# Side-chain swaps in a nanobody against glutathione S-transferase

The target, glutathione S-transferase: MTDLFAYKILTKDQYDQLKADGAFKGAPVDLADGYIHMSTREQAAETAARHFAGQDHLVMLMVDLAPFGDALKWEESRGGALFPHLYGELPLSAVAGKVILRLDEQGRHLFPAGF

The starting nanobody, numbered sequentially along its chain: QLQLVESGGGLVQAGGSLRLSCTASGSADNMGWFRQGPGKEREFVAVIYFDDGTTYYVDSVKGRFTISRDNAKNTLYLQMNSLKSEDTAVYYCAAIVIPNLLPSKYWGKGTRVTVSS

Backbone model:
């Protein structure tokens, strides 16, 4: 799968720092665990709900996994599902695009239909 | 399927300039340039994100290369100034299309740039 993508949710401040530095070293949990946590398309909404509840204007990155080789590992986490973990920094050059996640009236993050 | 066609490569003396072009058969959400030098892996050069106009360059080309686009013609440019022998490479255009947050990546066939000392 040469065109695989994963999703990384950042705060606005983290995204601004990624742009300034050219690379993202990790959120506090990523640094504590030793790798950057990312989500599949199917995992992204639960990630938002579990770890970013109530936080508006989040930046969800679409990350091109192709350049990472062995630094990208698919490892079991909550409930035995495989999650993409990046053992290294996330360079801005790997960011395929971004979307701003807003909260609806029930405090849930809005994703496009069909996501 | 998005088609990408690069042009503008050639032989140039060190210190010279070239402008590469890449014409896309349709719209993209971002486009960029990569290059592959002799015996090296393909490396990132520059990208422009079409949503907000943000550009980003690999450090080795900052201040020398400028990425830009012509929206009306679906054409991406790379203006390369102050060329050095280490810029010798095949330059590839890349584009990303993101319908419903599901990205697809497309590559051109490349255009060769040779910088003579």
């Amino acid at each position: 799968m040469t065109d695989l993508f994963a999703y990384k949710i950042l705060t606005k401040d983290q995204y601004d720092q990624l742009k300034a530095d050219g690379a993202f070293k990790g959120a506090p949990v990523d640094l504590a665990d030793g790798y950057i946590h990312m989500s599949t398309r199917e995992q992204a909404a639960e990630t938002a709900a579990r770890h970013f509840a109530g936080q508006d204007h989040l930046v969800m990155l679409m990350v091109d996994l192709a350049p990472f080789g062995d630094a990208l590992k698919w490892e079991e986490s909550r409930g035995g599902a495989l999650f993409p973990h990046l053992y290294g920094e996330l360079p801005l050059s790997a960011v395929a695009g971004k979307v701003i996640l807003r909260l609806d009236e029930q405090g849930r993050h809005l994703f496009p239909a069909g996501f | 399927q998005l088609q990408l066609v690069e042009s503008g490569g050639g032989l140039v003396q060190a210190g010279g300039s070239l402008r590469l072009s890449c014409t896309a058969s349709g719209s993209a959400d971002n486009m960029g340039w990569f290059r592959q030098g002799p015996g090296k892996e393909r490396e990132f050069v520059a990208v422009i994100y079409f949503d907000d106009g943000t550009t980003y360059y690999v450090d080795s080309v900052k201040g020398r290369f400028t990425i830009s686009r012509d929206n009306a013609k679906n054409t991406l440019y790379l203006q390369m100034n102050s060329l050095k022998s280490e810029d010798t490479a095949v330059y590839y255009c890349a584009a990303i299309v993101i319908p419903n947050l599901l990205p697809s990546k497309y590559w051109g066939k490349g255009t060769r740039v040779t910088v003579s000392s």

All structures and binding outcomes here are computed predictions, and none comes from an experiment.

## The surface around target L92 and M62

Q: What does Y49L/Y56L/P103L do to the starting binder?

A: It is predicted to bind far more weakly. Originally, binder Y49 hydrogen-bonds to the backbone of target L92 and V95, Y56 rests on target G22, L92 and S93, and P103 meets target F5 and M62. Leucine lacks tyrosine's hydroxyl and proline's rigidity, but the variant has no reliable placement to show which loss matters.

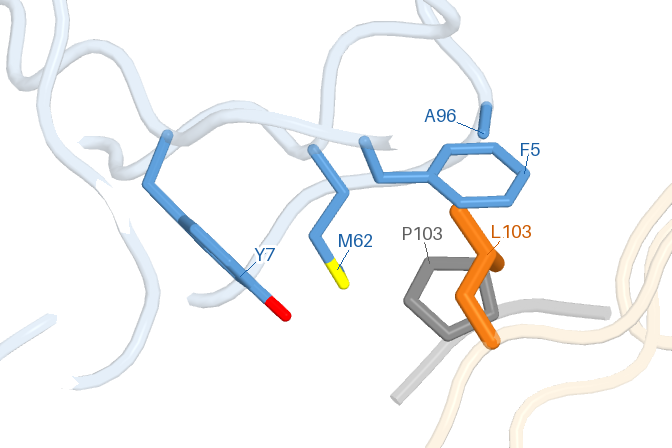
P103L overlaid on the earlier pose near target F5 and M62, with the old side chain gray, the new one orange and target residues blue. These views use one predicted model apiece and draw its polar contacts as dashes; the text goes by what most predictions agree on, which may be fewer bonds.

Q: How does I98Q/L101Y/L102G compare with the start?

A: Much weaker binding is predicted. Binder I98 and L102 originally touch target M62 and R41 respectively, while L101 sits among target M62, V99, P112 and F115. The new arrangement is uncertain, though added polarity and a flexible glycine may suit this largely hydrophobic surface poorly.

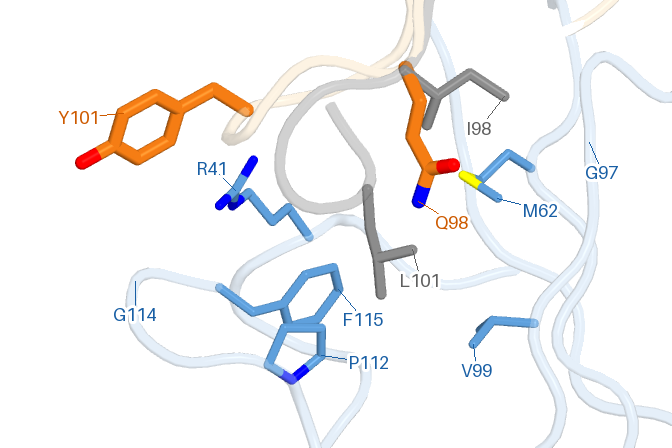
L101Y/I98Q overlaid on the earlier pose near target M62, V99 and F115.

Q: What happens with Y56F/I96Y/N100H?

A: This variant is predicted to bind more tightly and becomes the best design so far. Where binder I96 touches only target A96, Y96 also reaches target F5 and D64, hydrogen-bonding to the latter. Binder F56 loses target S93, and H100 only grazes target F115. Tyrosine's reach and hydroxyl plausibly help, although no swap is tested alone.

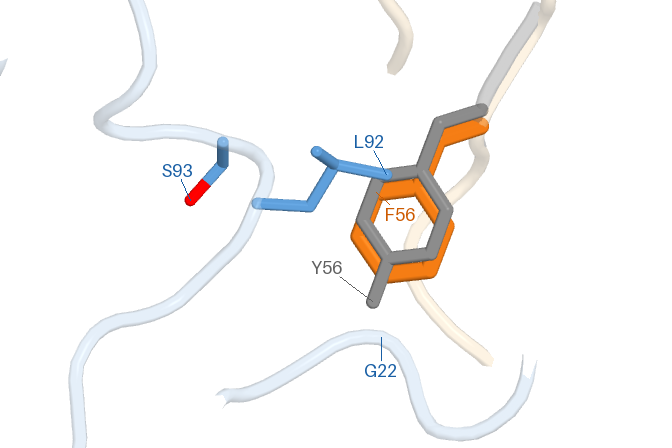
Y56F beside target G22, L92 and S93.

Q: Building on that design, what does Y49M/T54Y/H100V do?

A: It is predicted to bind more weakly. Binder Y54 gains a hydrogen bond to the backbone of target K19, and the V100 backbone gains one to target R41. However, M49 cannot reproduce tyrosine's bonds to the backbone of target L92 and V95, a loss that may outweigh those gains.

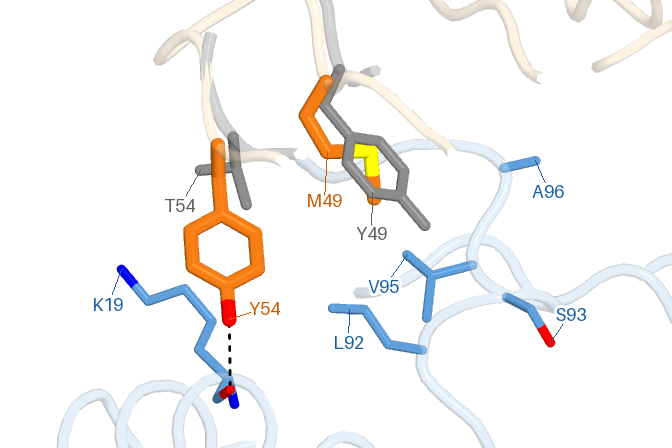
Y49M/T54Y beside target K19, L92 and V95.

Q: And Y49M/Y96I/L101Y?

A: Predicted binding is far weaker. Binder position 49 again loses its hydrogen bonds, and I96 gives up target F5 and D64. Y101 keeps leucine's partners, so its ring apparently offers little compensation.

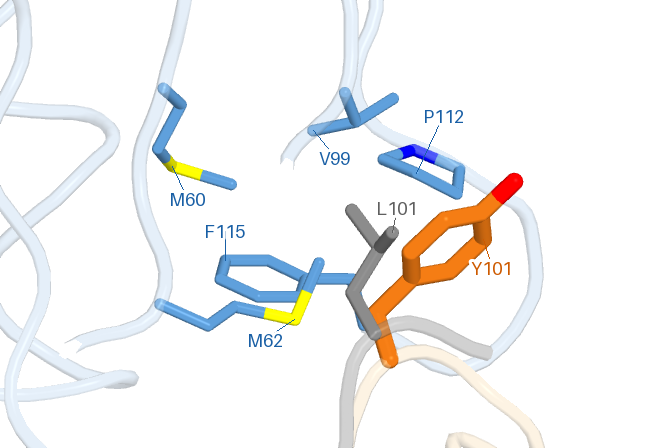
L101Y among target M62, V99, P112 and F115.

## Target R41, K98 and their surroundings

Q: What follows from F56Y/H100F/L102Q?

A: Tighter binding is predicted, making this the best design so far. Binder Q102 keeps leucine's contact with target R41 and adds hydrogen bonds to it and to the backbone of target G114, suggesting that an amide suits this polar spot. F100 lies against target A113 and G114, while Y56 keeps the same partners as F56. The swaps' separate contributions are unknown.

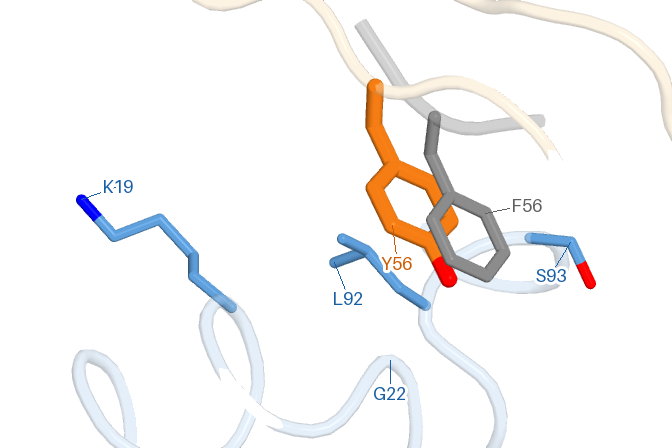
F56Y beside target G22 and L92.

Q: How does this design respond to Y96I/L101F/Q102I?

A: It is predicted to bind much more weakly. No dependable pose emerges, but isoleucine side chains cannot make the hydrogen bonds that binder Y96 and Q102 offer target D64, R41 and G114.

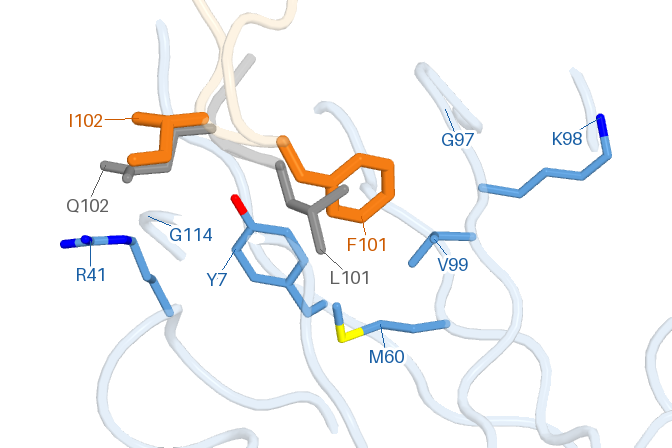
L101F/Q102I near target Y7, R41 and V99.

Q: What about Y49L/I98R/S104K?

A: Binding is expected to be far weaker. The binder shifts: L49 touches target K98 instead of bonding to V95, R98 loses isoleucine's contact with target M62, and L101 lets go of target Y7 and M62. K104, like serine, only skims target F5. A missing hydroxyl and a charge beside a hydrophobic patch could both contribute.

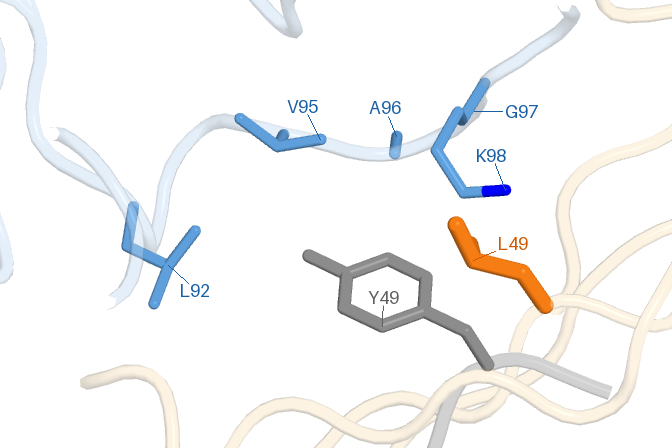
Y49L near target L92, V95 and K98.

Q: How does D51E/Y56F/Q102E fare?

A: The variant is predicted to bind far more weakly. Beforehand, binder D51 forms a salt bridge with target K98, Y56 touches target G22 and L92, and Q102 bonds to target R41. Both glutamates look compatible by charge, and F56 appears in an earlier improvement. With no trustworthy new pose, the contacts leave this result unexplained.

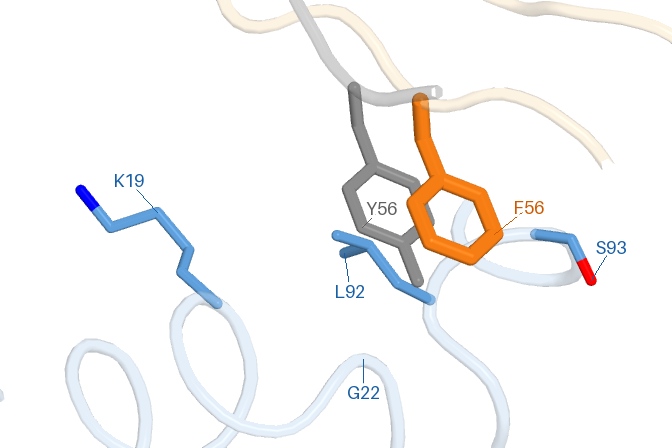
Y56F near target K19, G22 and L92.

## The patch from target D64 to F115

Q: What is the effect of Y96I/F100A/L101F?

A: Computed binding weakens sharply. Binder F101 spreads onto target Y7, M60, G97 and K98, but I96 loses target F5 and D64, and the small A100 loses target A113. Broader contact at one position need not improve the whole interface.

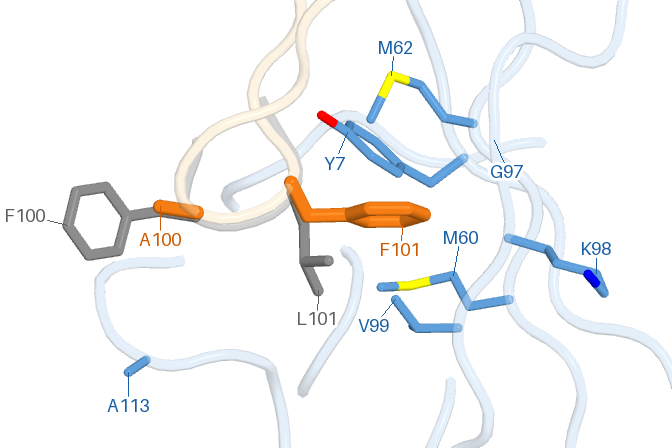
L101F/F100A near target Y7, M60, V99 and A113.

Q: What if the swaps are Y96I/L101F/S104E?

A: This too is predicted to bind much more weakly. Binder I96 retains only target A96, and F101 lacks the backbone hydrogen bond to target Y7. E104 finds no lasting partner, and the unchanged F100 slips off target A113, hinting at a disturbed loop.

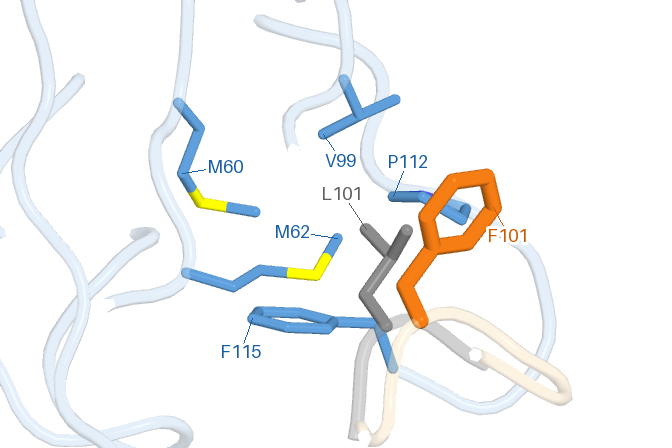
L101F among target M62, V99 and F115.

Q: Where does Y56E/Y96T/F100I lead?

A: The prediction is far weaker binding. The swaps remove aromatic rings that lie against target L92, F5 and A113 respectively. Losing those broad surfaces may be the cause, though the variant cannot be placed with confidence.

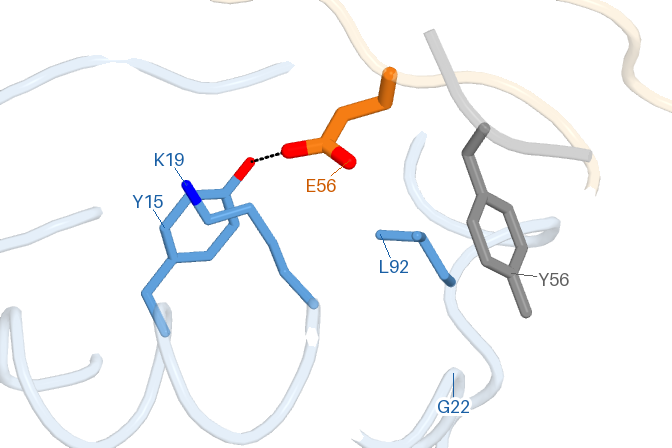
Y56E near target K19, G22 and L92.

Q: What does Y96I/L101Y/Q102R change?

A: The binder is predicted to hold on far more weakly. Its R102 puts a positive charge beside target R41, probably replacing glutamine's hydrogen bonds with repulsion. I96 again loses target F5 and D64, while Y101 keeps leucine's contacts.

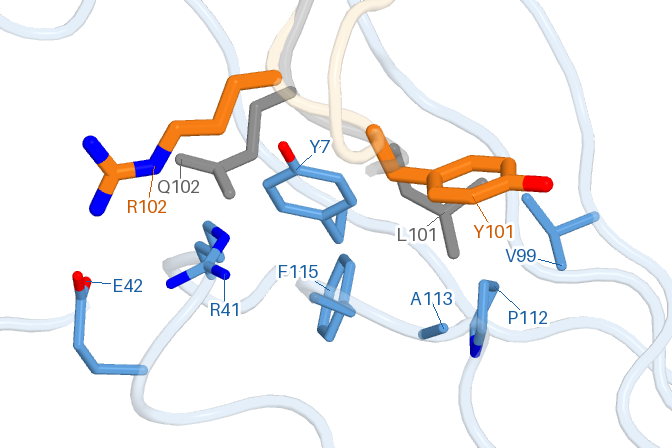
L101Y/Q102R near target Y7, R41 and F115.

Q: How does Y96I/L101Y/P103A turn out?

A: Much weaker binding is expected. Binder P103 normally touches target F5, M62 and A96 and may stiffen its loop. The new pose is unresolved, and the other swaps also appear in poorly faring variants that keep proline, so alanine's role is unclear.

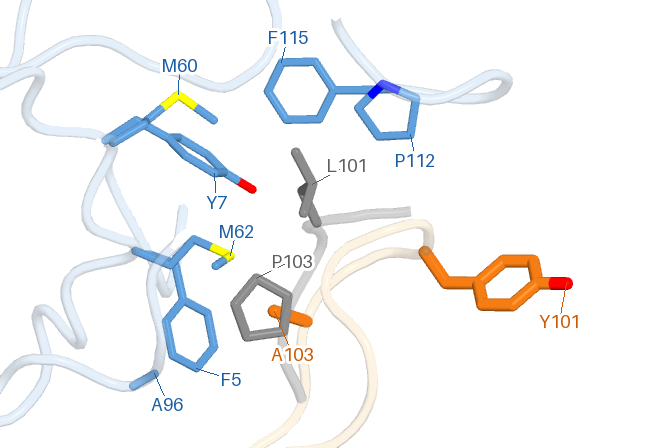
L101Y/P103A overlaid on the earlier pose near target F5, M62 and A96.

Q: What comes of Y56H/Y96F/I98W?

A: It is predicted to bind far more weakly. Binder F96 lacks the hydroxyl for target D64, W98 may crowd target M62, and H56 offers target L92 a smaller, more polar ring. Without a credible pose, these remain inferences.

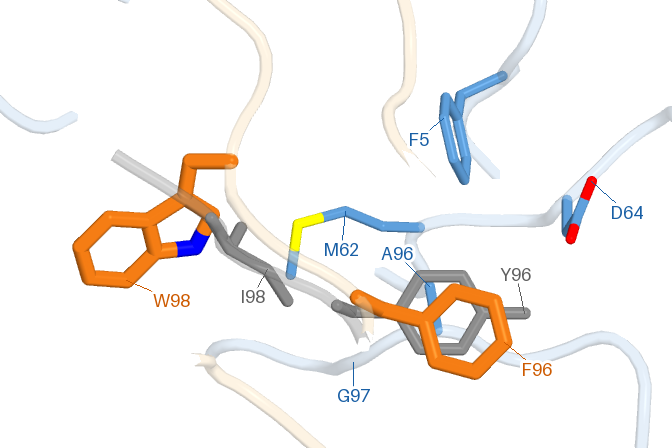
I98W/Y96F overlaid on the earlier pose near target F5, M62 and D64.

Q: What does the trial of F50L/F100S/Q102T show?

A: Predicted binding is much weaker. The shorter S100 and T102 may fail to reach target A113, G114 and R41, although the geometry is uncertain. Binder F50 has no consistent target contact, so any effect of replacing it is probably indirect.

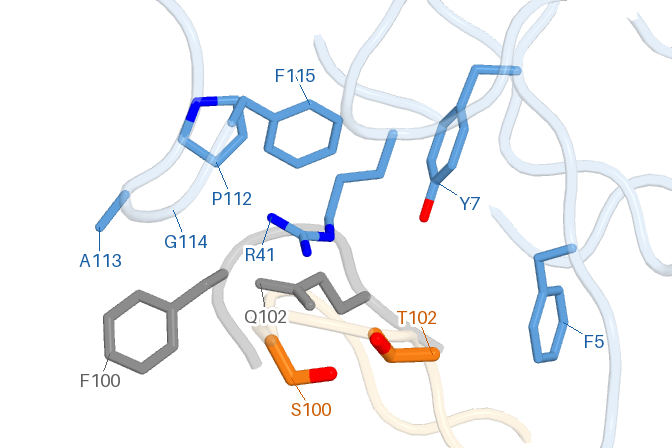
Q102T/F100S near target R41, A113 and G114.

Q: And what of Y56D/Y96F/L101H?

A: This variant is predicted to bind far more weakly. It has no settled pose, but D56 would bring charge toward target L92, F96 cannot hydrogen-bond to target D64, and H101 would put a polar ring in leucine's hydrophobic site.

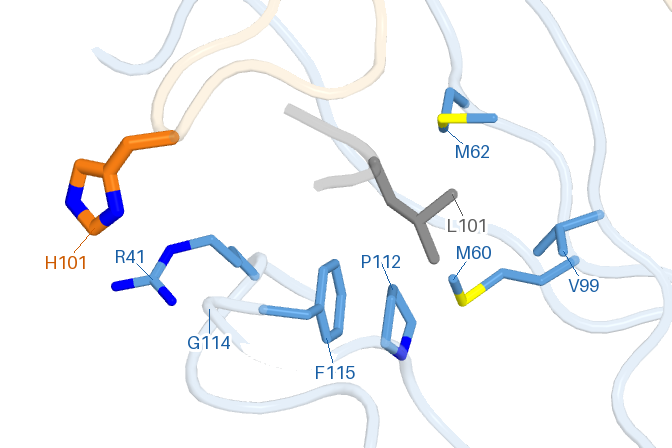
L101H overlaid on the earlier pose near target M62, V99 and F115.

## What this target wants from a binder

The best design overall carries I96Y/N100F/L102Q relative to the start: QLQLVESGGGLVQAGGSLRLSCTASGSADNMGWFRQGPGKEREFVAVIYFDDGTTYYVDSVKGRFTISRDNAKNTLYLQMNSLKSEDTAVYYCAAYVIPFLQPSKYWGKGTRVTVSS

It is predicted to bind more tightly than the starting nanobody, with moderate confidence in the modelled interface.

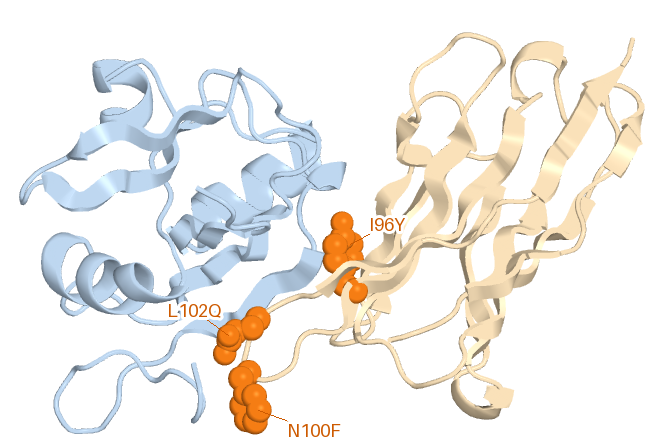
The whole final complex, with the target pale blue, the binder pale orange and side chains that differ from the start as orange spheres.

The predictions favor a nonpolar core of binder I98, L101 and P103 around target M62, with F100 against target A113 and G114. Around it, they favor hydrogen bonds from binder Y96 to target D64, Q102 to target R41 and G114, and Y49 to the backbone of target V95. Binder Y56 covers target L92. Also retained are binder N30 and F44 against target A96 and S93, and salt bridges from binder D51 and D52 to target K98 and from binder K105 to target D64.

The predictions disfavor variants that give up tyrosine at binder 49 or 96, put a ring at 101, place polar or bulky residues at 98, make 56 acidic, or charge 102. Because every trial combines swaps, these are patterns across designs, and each position's own contribution remains uncertain.